A tryptophan on a helix of the Holliday junction resolvase RusA, a prophage-encoded endonuclease from Carboxydocella, was the most distinctive residue of the site addressed by this nanobody. No binder was made or assayed; all structures and outcomes were computed.

Target sequence: MSCGKEVFEFVVPGRPVPAVRMTQRGKFVKERAQQYLAYKEAVAWYAVRAGVRRINGPVAVEIIIHLADKKAGDWDNYGKAITDALNKVAYKDDRQIVDGRVIKRLCDKGEERAEVRIWKVEEVEQCG

Starting nanobody: EVQLVESGGGLVQAGGSLRLSCVASGITLKGRLLAWYRQPPGNERDWVATIPRDNTDEADSVKGRFTVSRDNAKNTLYLQMNSLEPEDTATYYCWDYKDDIWGQGTLVTVSS

Folding the sequences together gives this model.
């Protein structure tokens, strides 16, 4: 029997942006780096407005990436962009994520988005 | 030293208005994702409003009554609170996403 499962859900509209490696302090050196930083802010914004609060302890996350074309990059880089963005929003550090799932799906043009679910991994014995 | 300092809280009667300020030092607020949160007595900290680069967004419970804004020249974030109700009683905090900086909070008490 679980005690009060806290589940946060939100959607980030628009084409998902995969994580890129930041080289030096050149935010304006590469256009892709700028897109990545802007996307992380968008993820944080939608999480905050959805009422996402910082979870203490182990976290599970499920991310569904909807893209309109087959040229999209690696599924794990899309997930990383979102989990990085949620540092300090859903959790202090993404090392708290003990159960992560990223699913990449094809969608219609104009329906690109990321769907995110986040919850605390529950310990039944703590309900007592 | 980097600081966010809230001010403008106080005691106000229901139906009244207050404007909260959050002045930043050591960082520039322009272009940052900023938010207001509030913590009612004995309760968790709840989101109130967010201002990304050039847009605003307010929680449903305060939409139409509260407005967040930013004055880049004064390096200040504002929260205009109208039609205040007793359930708005809380300590109000400003927050900077980029550096995870919180202010000390300013207490708002709404009496009936």
């Amino acid at each position: 029997m679980s005690c009060g499962k806290e589940v946060f859900e939100f959607v980030v509209p628009g084409r998902p942006v995969p994580a890129v490696r930041m080289t030096q302090r050149g935010k304006f050196v590469k256009e892709r780096a700028q897109q990545y930083l802007a996307y992380k802010e968008a993820v944080a914004w939608y999480a905050v407005r959805a009422g996402v609060r910082r979870i203490n302890g182990p976290v599970a996350v499920e991310i569904i990436i909807h893209l309109a074309d087959k040229k999209a990059g690696d599924w794990d880089n899309y997930g990383k962009a979102i989990t990085d963005a949620l540092n300090k929003v859903a959790y202090k550090d993404d090392r708290q994520i003990v159960d992560g799932r990223v699913i990449k799906r094809l969608c219609d043009k104009g329906e690109e988005r990321a769907e995110v679910r986040i919850w605390k991994v529950e310990e039944v014995e703590q309900c007592g | 030293e980097v600081q966010l300092v809230e001010s403008g809280g106080g005691l106000v009667q229901a139906g009244g208005s207050l404007r909260l300020s959050c002045v930043a030092s050591g960082i520039t607020l322009k272009g940052r994702l900023l938010a207001w949160y509030r913590q009612p007595p004995g309760n968790e900290r709840d989101w109130v409003a967010t201002i990304p680069r050039d847009n605003t967004d307010e929680a449903d419970s305060v939409k139409g009554r509260f407005t967040v804004s930013r004055d880049n020249a004064k390096n200040t974030l504002y929260l205009q609170m109208n039609s205040l109700e007793p359930e708005d009683t809380a300590t109000y905090y400003c927050w900077d996403y980029k550096d995870d900086i919180w202010g000390q909070g300013t207490l708002v008490t709404v009496s009936s």

Residues were numbered sequentially along each chain, not by an antibody scheme. The tryptophan, Trp45, lay among the target's helical residues Glu41, Ala44, Val48 and Arg49, with loops contributing Arg53, Arg54, Lys88 and Val89.

Round 1 combined G31D, L33Y and P52L, and all told the variant was predicted to bind more strongly than the start. In CDR1, Tyr33 kept the leucine's contacts with the target's Ala44 and Trp45 and added a hydrogen bond to the Ala44 backbone. In CDR2, Leu52 reached the target's Glu41 as well as Trp45, whereas Asp31 had no persistent contact. The added contacts may have helped, though no edit was isolated. All three were carried forward.

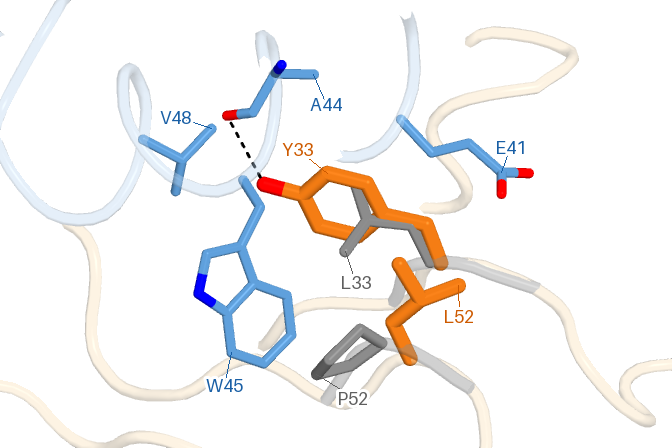
L33Y and P52L beside the target's Glu41, Ala44, Trp45 and Val48, with old side chains gray, new ones orange and target residues blue. These views use one predicted model apiece and draw its polar contacts as dashes; a bond that most other predictions lack is treated as absent in the text.

In round 2, L52V and Y97H appeared in the model to leave the binder far worse at binding, and were dropped. No reliable complex emerged. Tyr97 in CDR3 had rested against the target's Glu41, Ala44 and Val89 and hydrogen-bonded to the Ala85 backbone. A shorter histidine might not span that distance, but the simultaneous shortening at position 52 could also have mattered.

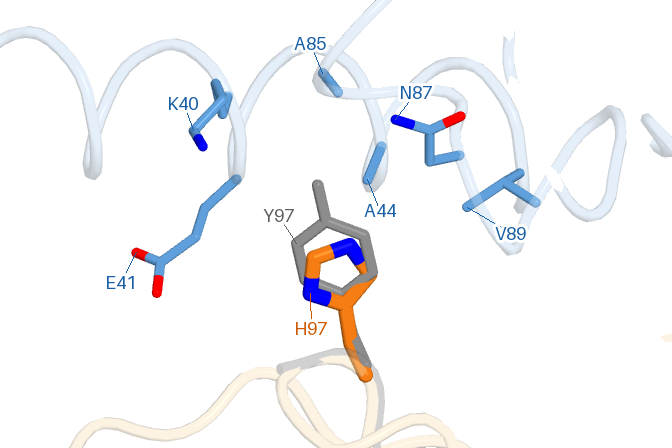
Y97H, overlaid on the earlier pose, near the target's Glu41, Ala44, Ala85 and Val89.

With W95F in place in round 3, the binder was predicted to fall far short of the best design so far. Trp95 in CDR3 had touched the target's Val89, and the phenylalanine variant could not be placed with confidence. The larger indole may have been needed to fill this space or support the loop, so aromatic character alone seemed insufficient. Trp95 stayed.

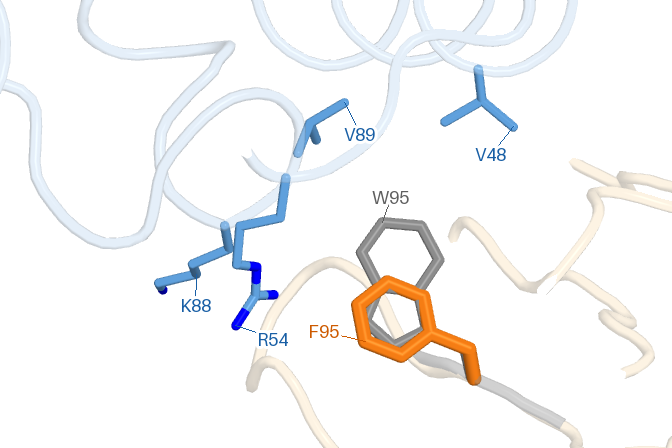
W95F, overlaid on the earlier pose, near the target's Val48 and Val89.

For round 4, L52F with D100N, the computed call was far worse. Leu52 had lain against the target's Glu41 and Trp45, while Asp100 in CDR3 had formed a salt bridge with Arg54 and touched Lys88. The edits added bulk at one position and removed charge at the other, but without a dependable pose neither could be singled out. Both were discarded.

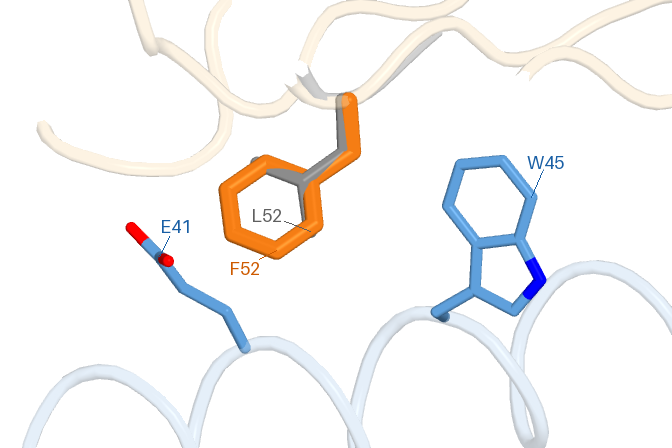
L52F, overlaid on the earlier pose, beside the target's Glu41 and Trp45.

Incorporating Y33R, R53S and T56P in round 5 was predicted to reduce affinity sharply, and none was kept. The binding mode became uncertain. Arginine put a charge where Tyr33 had covered the target's Ala44 and Trp45, and serine removed the salt bridge between the binder's Arg53 and the target's Glu41. Thr56 had only grazed Trp45, but proline could have distorted CDR2.

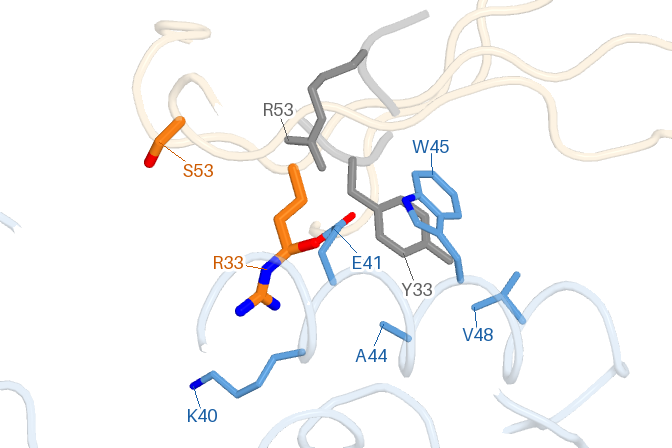
Y33R and R53S with the target's Glu41, Ala44, Trp45 and Val48.

What was modeled in round 6 was L52N with N55A, and the pair appeared to enhance binding. Both CDR2 positions still touched the target's Trp45, although Asn52 no longer reached Glu41. The binder's Arg53 also lost its salt bridge to Glu41, while framework Glu44 gained contact with the target's Arg53. These contacts did not readily explain the gain, but suggested that the Glu41 bridge was dispensable. Both edits were retained.

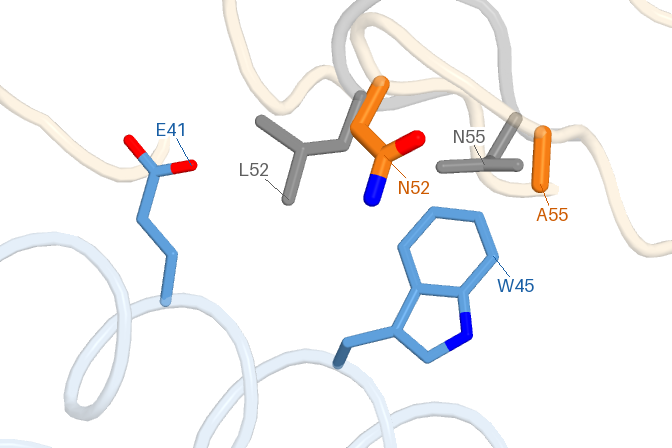
L52N and N55A beside the target's Glu41 and Trp45.

Round 7 brought Y33L and D57E, and overall this variant was predicted to bind more strongly. The restored Leu33 gave up the backbone hydrogen bond but touched the target's Glu41, Ala44 and Trp45. In CDR2, Glu57 preserved the aspartate's Trp45 contact and salt bridge to Arg49, and its longer chain also lay against that arginine. The binder's Trp95 gained contact with Val48. Closer packing plausibly outweighed the lost bond, and both edits entered the best design so far.

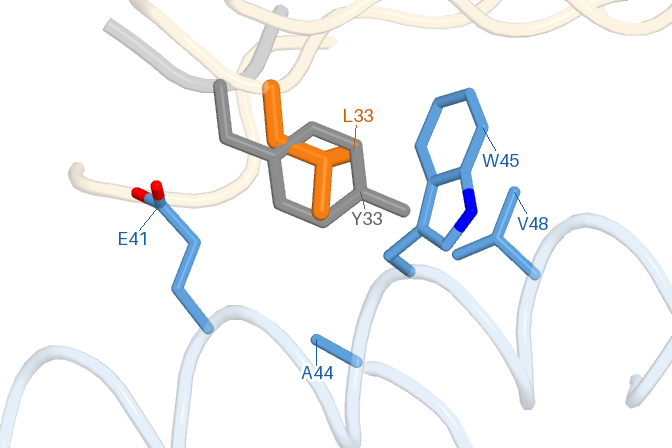
Y33L beside the target's Glu41, Ala44, Trp45 and Val48.

In round 8, the model suggested that N52M and A55F left the binder worse at binding. Both larger side chains still met the target's Trp45, and Met52 also reached Glu41, but the binder's Trp95 lost touch with Val89. Extra bulk in CDR2 may have shifted the nanobody at the expense of CDR3. Asn52 and Ala55 remained.

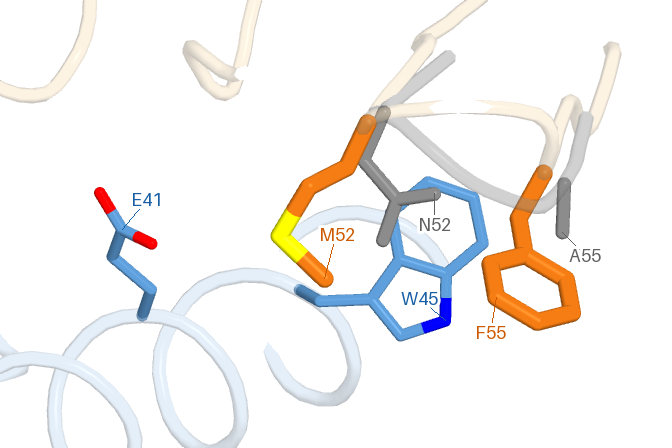
N52M and A55F beside the target's Glu41 and Trp45.

Carrying L33S in round 9, the binder was predicted to underperform the best design so far by a wide margin, with no convincing pose. Leu33 had covered the target's Glu41, Ala44 and Trp45, a surface that a small, polar serine would probably leave poorly filled. This lone edit pointed to a need for substantial nonpolar bulk here, and leucine was kept.

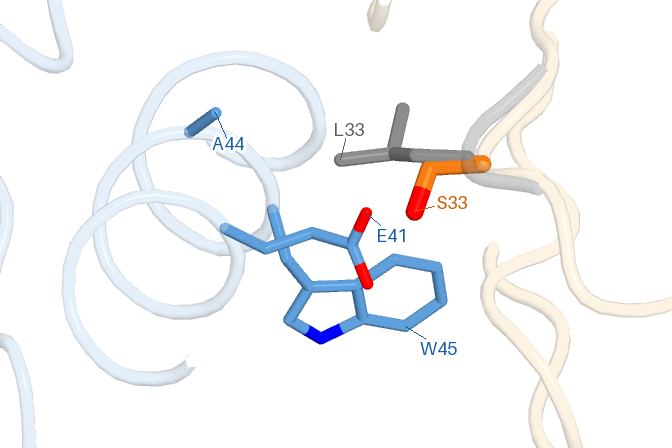
L33S, overlaid on the earlier pose, near the target's Glu41, Ala44 and Trp45.

Round 10 paired I51V with Y97D, and the predicted verdict was far worse. The complex could not be modeled reliably. Ile51 in CDR2 had only brushed the target's Trp45, whereas aspartate at position 97 removed a well-connected ring and would have brought negative charge near the target's Glu41. Y97D was thus the likelier cause, though it was not tried alone. Neither edit was adopted.

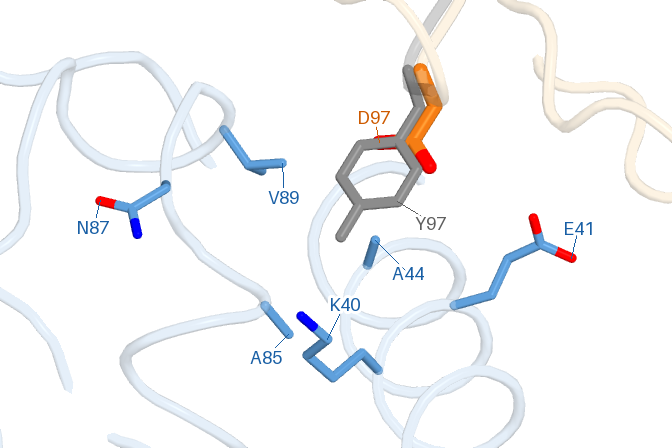
Y97D, overlaid on the earlier pose, near the target's Glu41, Ala44, Ala85 and Val89.

Introducing D100G in round 11 was not expected to alter affinity appreciably. Glycine gave up the salt bridge to the target's Arg54 and most of the Lys88 contact, and framework Asp46 lost its bridge to the target's Arg53. New hydrogen bonds, from the binder's Glu57 to Trp45 and from its Lys98 backbone to Lys88, may have compensated. Asp100 was left in place.

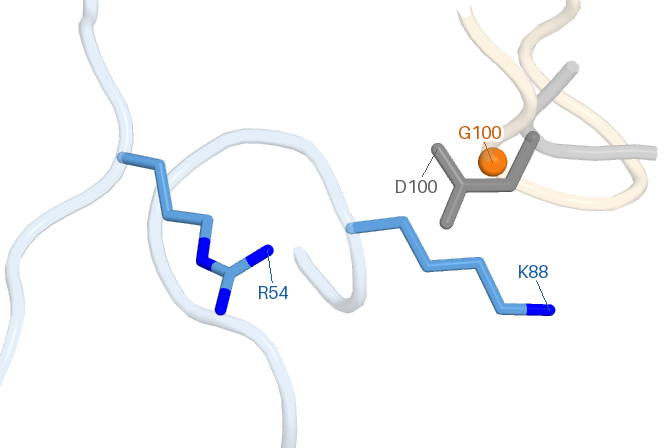
D100G near the target's Arg54 and Lys88.

Round 12 modeled L33V, E57D and Y97V, which together appeared to impair binding severely and were set aside. No trustworthy pose resulted. Each edit shortened an interface side chain: Leu33 by the target's Ala44 and Trp45, Glu57 by Arg49, and Tyr97 by Ala85 and Val89. Aspartate had served at position 57 in earlier designs, making the valines the more probable cause.

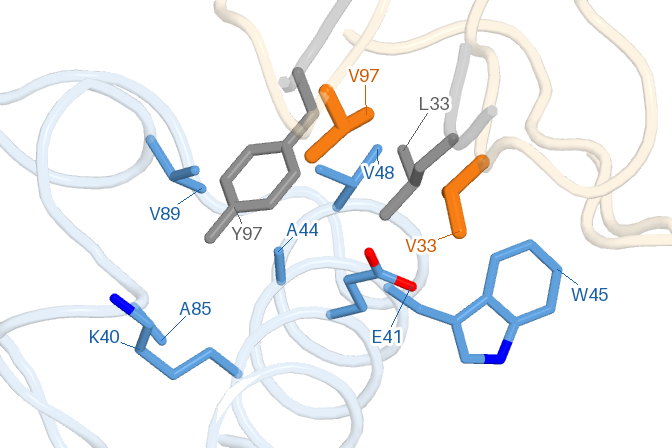
Y97V and L33V with the target's Glu41, Ala44, Trp45, Ala85 and Val89.

On balance, the D100Y variant of round 13 was predicted to bind more weakly. Tyr100 still touched the target's Lys88 but could not form the Arg54 salt bridge, while the binder's Tyr97 gained contact with Lys40. Because glycine had lost the same bridge at no evident cost, the ring's bulk was a likelier liability than the missing charge alone. Asp100 was retained.

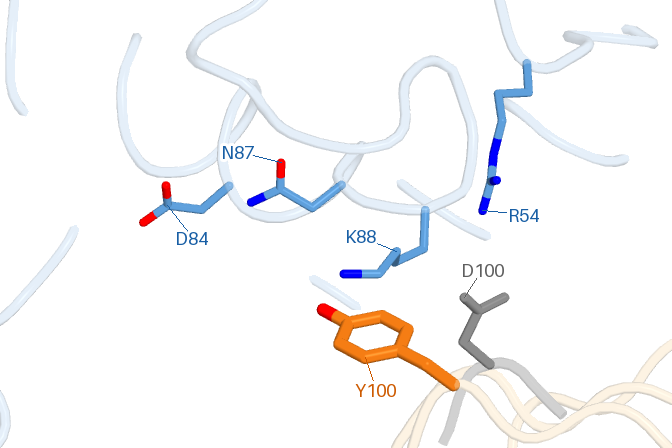
D100Y near the target's Arg54, Asp84, Asn87 and Lys88.

In the round 14 model, T56S seemed to leave the binder no better or worse at binding. Serine, like threonine, had only glancing contact with the target's Trp45, consistent with a peripheral position. The neighboring Glu57 lost its Trp45 contact without apparent penalty. The edit was not carried forward.

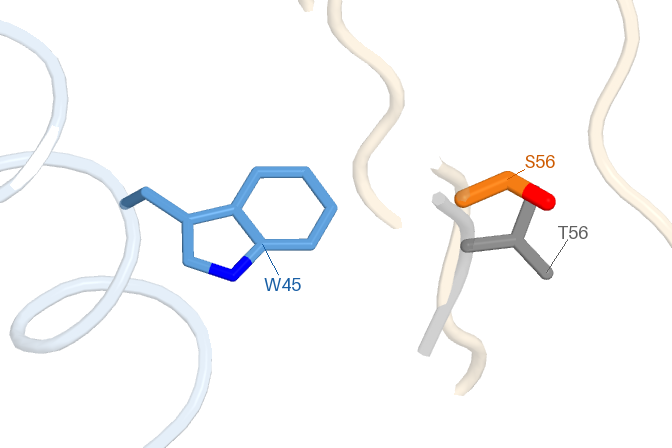
T56S near the target's Trp45.

With T50I in round 15, the binder was predicted to outperform the best design so far. This CDR2 position touched the target's Trp45 and Val48 both before and after, and framework Trp47 gained a hydrogen bond to the Val48 backbone. Isoleucine kept threonine's branching while replacing the hydroxyl with hydrocarbon, which probably suited these nonpolar partners. The edit was kept.

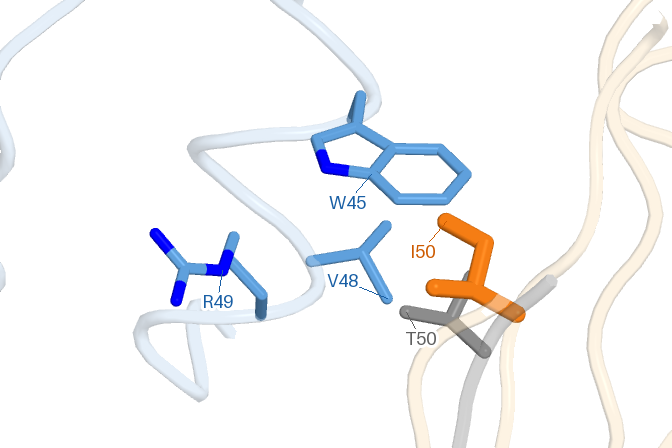
T50I beside the target's Trp45, Val48 and Arg49.

For round 16, combining L33G, I50Y and Y97V, the modeled call was far worse, and no credible complex was found. Glycine removed the side chain covering the target's Ala44 and Trp45, tyrosine may have crowded Trp45 and Val48, and valine could not supply the hydrogen bond to Ala85. Their effects could not be separated, and all were dropped.

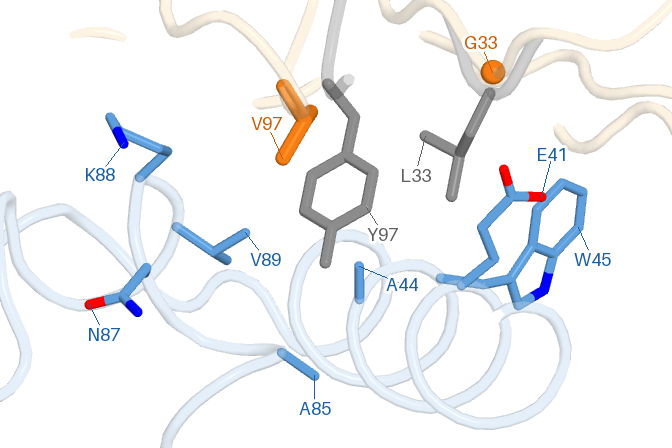
Y97V and L33G, overlaid on the earlier pose, near the target's Glu41, Ala44, Trp45, Ala85 and Val89.

The best design overall came from round 15 and differed from the start by G31D, T50I, P52N, N55A and D57E. Its interface was modeled with confidence, and it was predicted to bind far better than the starting nanobody.

Final sequence: EVQLVESGGGLVQAGGSLRLSCVASGITLKDRLLAWYRQPPGNERDWVAIINRDATEEADSVKGRFTVSRDNAKNTLYLQMNSLEPEDTATYYCWDYKDDIWGQGTLVTVSS

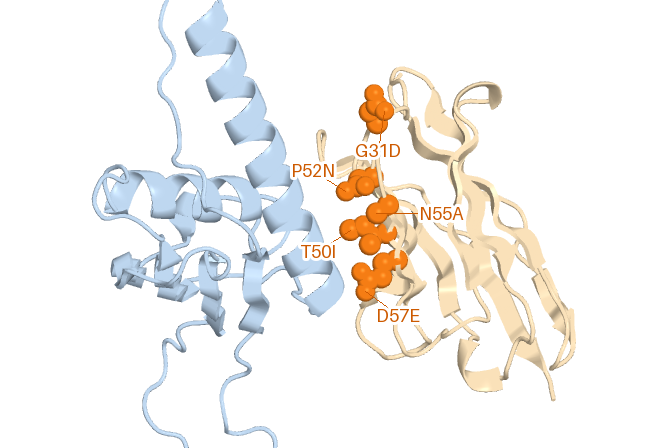
The whole final complex, with the target pale blue, the binder pale orange and side chains differing from the start as orange spheres.

The predictions favored a close, largely nonpolar fit over the target's Ala44, Trp45, Val48 and Val89. Single edits supported a sizable hydrophobic residue such as leucine at binder position 33, isoleucine over threonine at 50 and tryptophan over phenylalanine at 95. Tyr97, which reached the Ala85 backbone, also seemed worth keeping, although it was only ever replaced alongside other edits. Modest side chains, Asn52 and Ala55, were favored as a pair beside Trp45.

Around this core, the favored design placed Trp47 against the target's Val48 and Arg49, Glu57 against Arg49, and acidic framework residues by the target's Arg53. The salt bridge from position 100 to Arg54 appeared optional, and position 56 accepted either serine or threonine. The predictions argued against shrinking the side chains at 33, 95 or 97, adding bulk at 52 and 55 together, and placing a large ring at 100.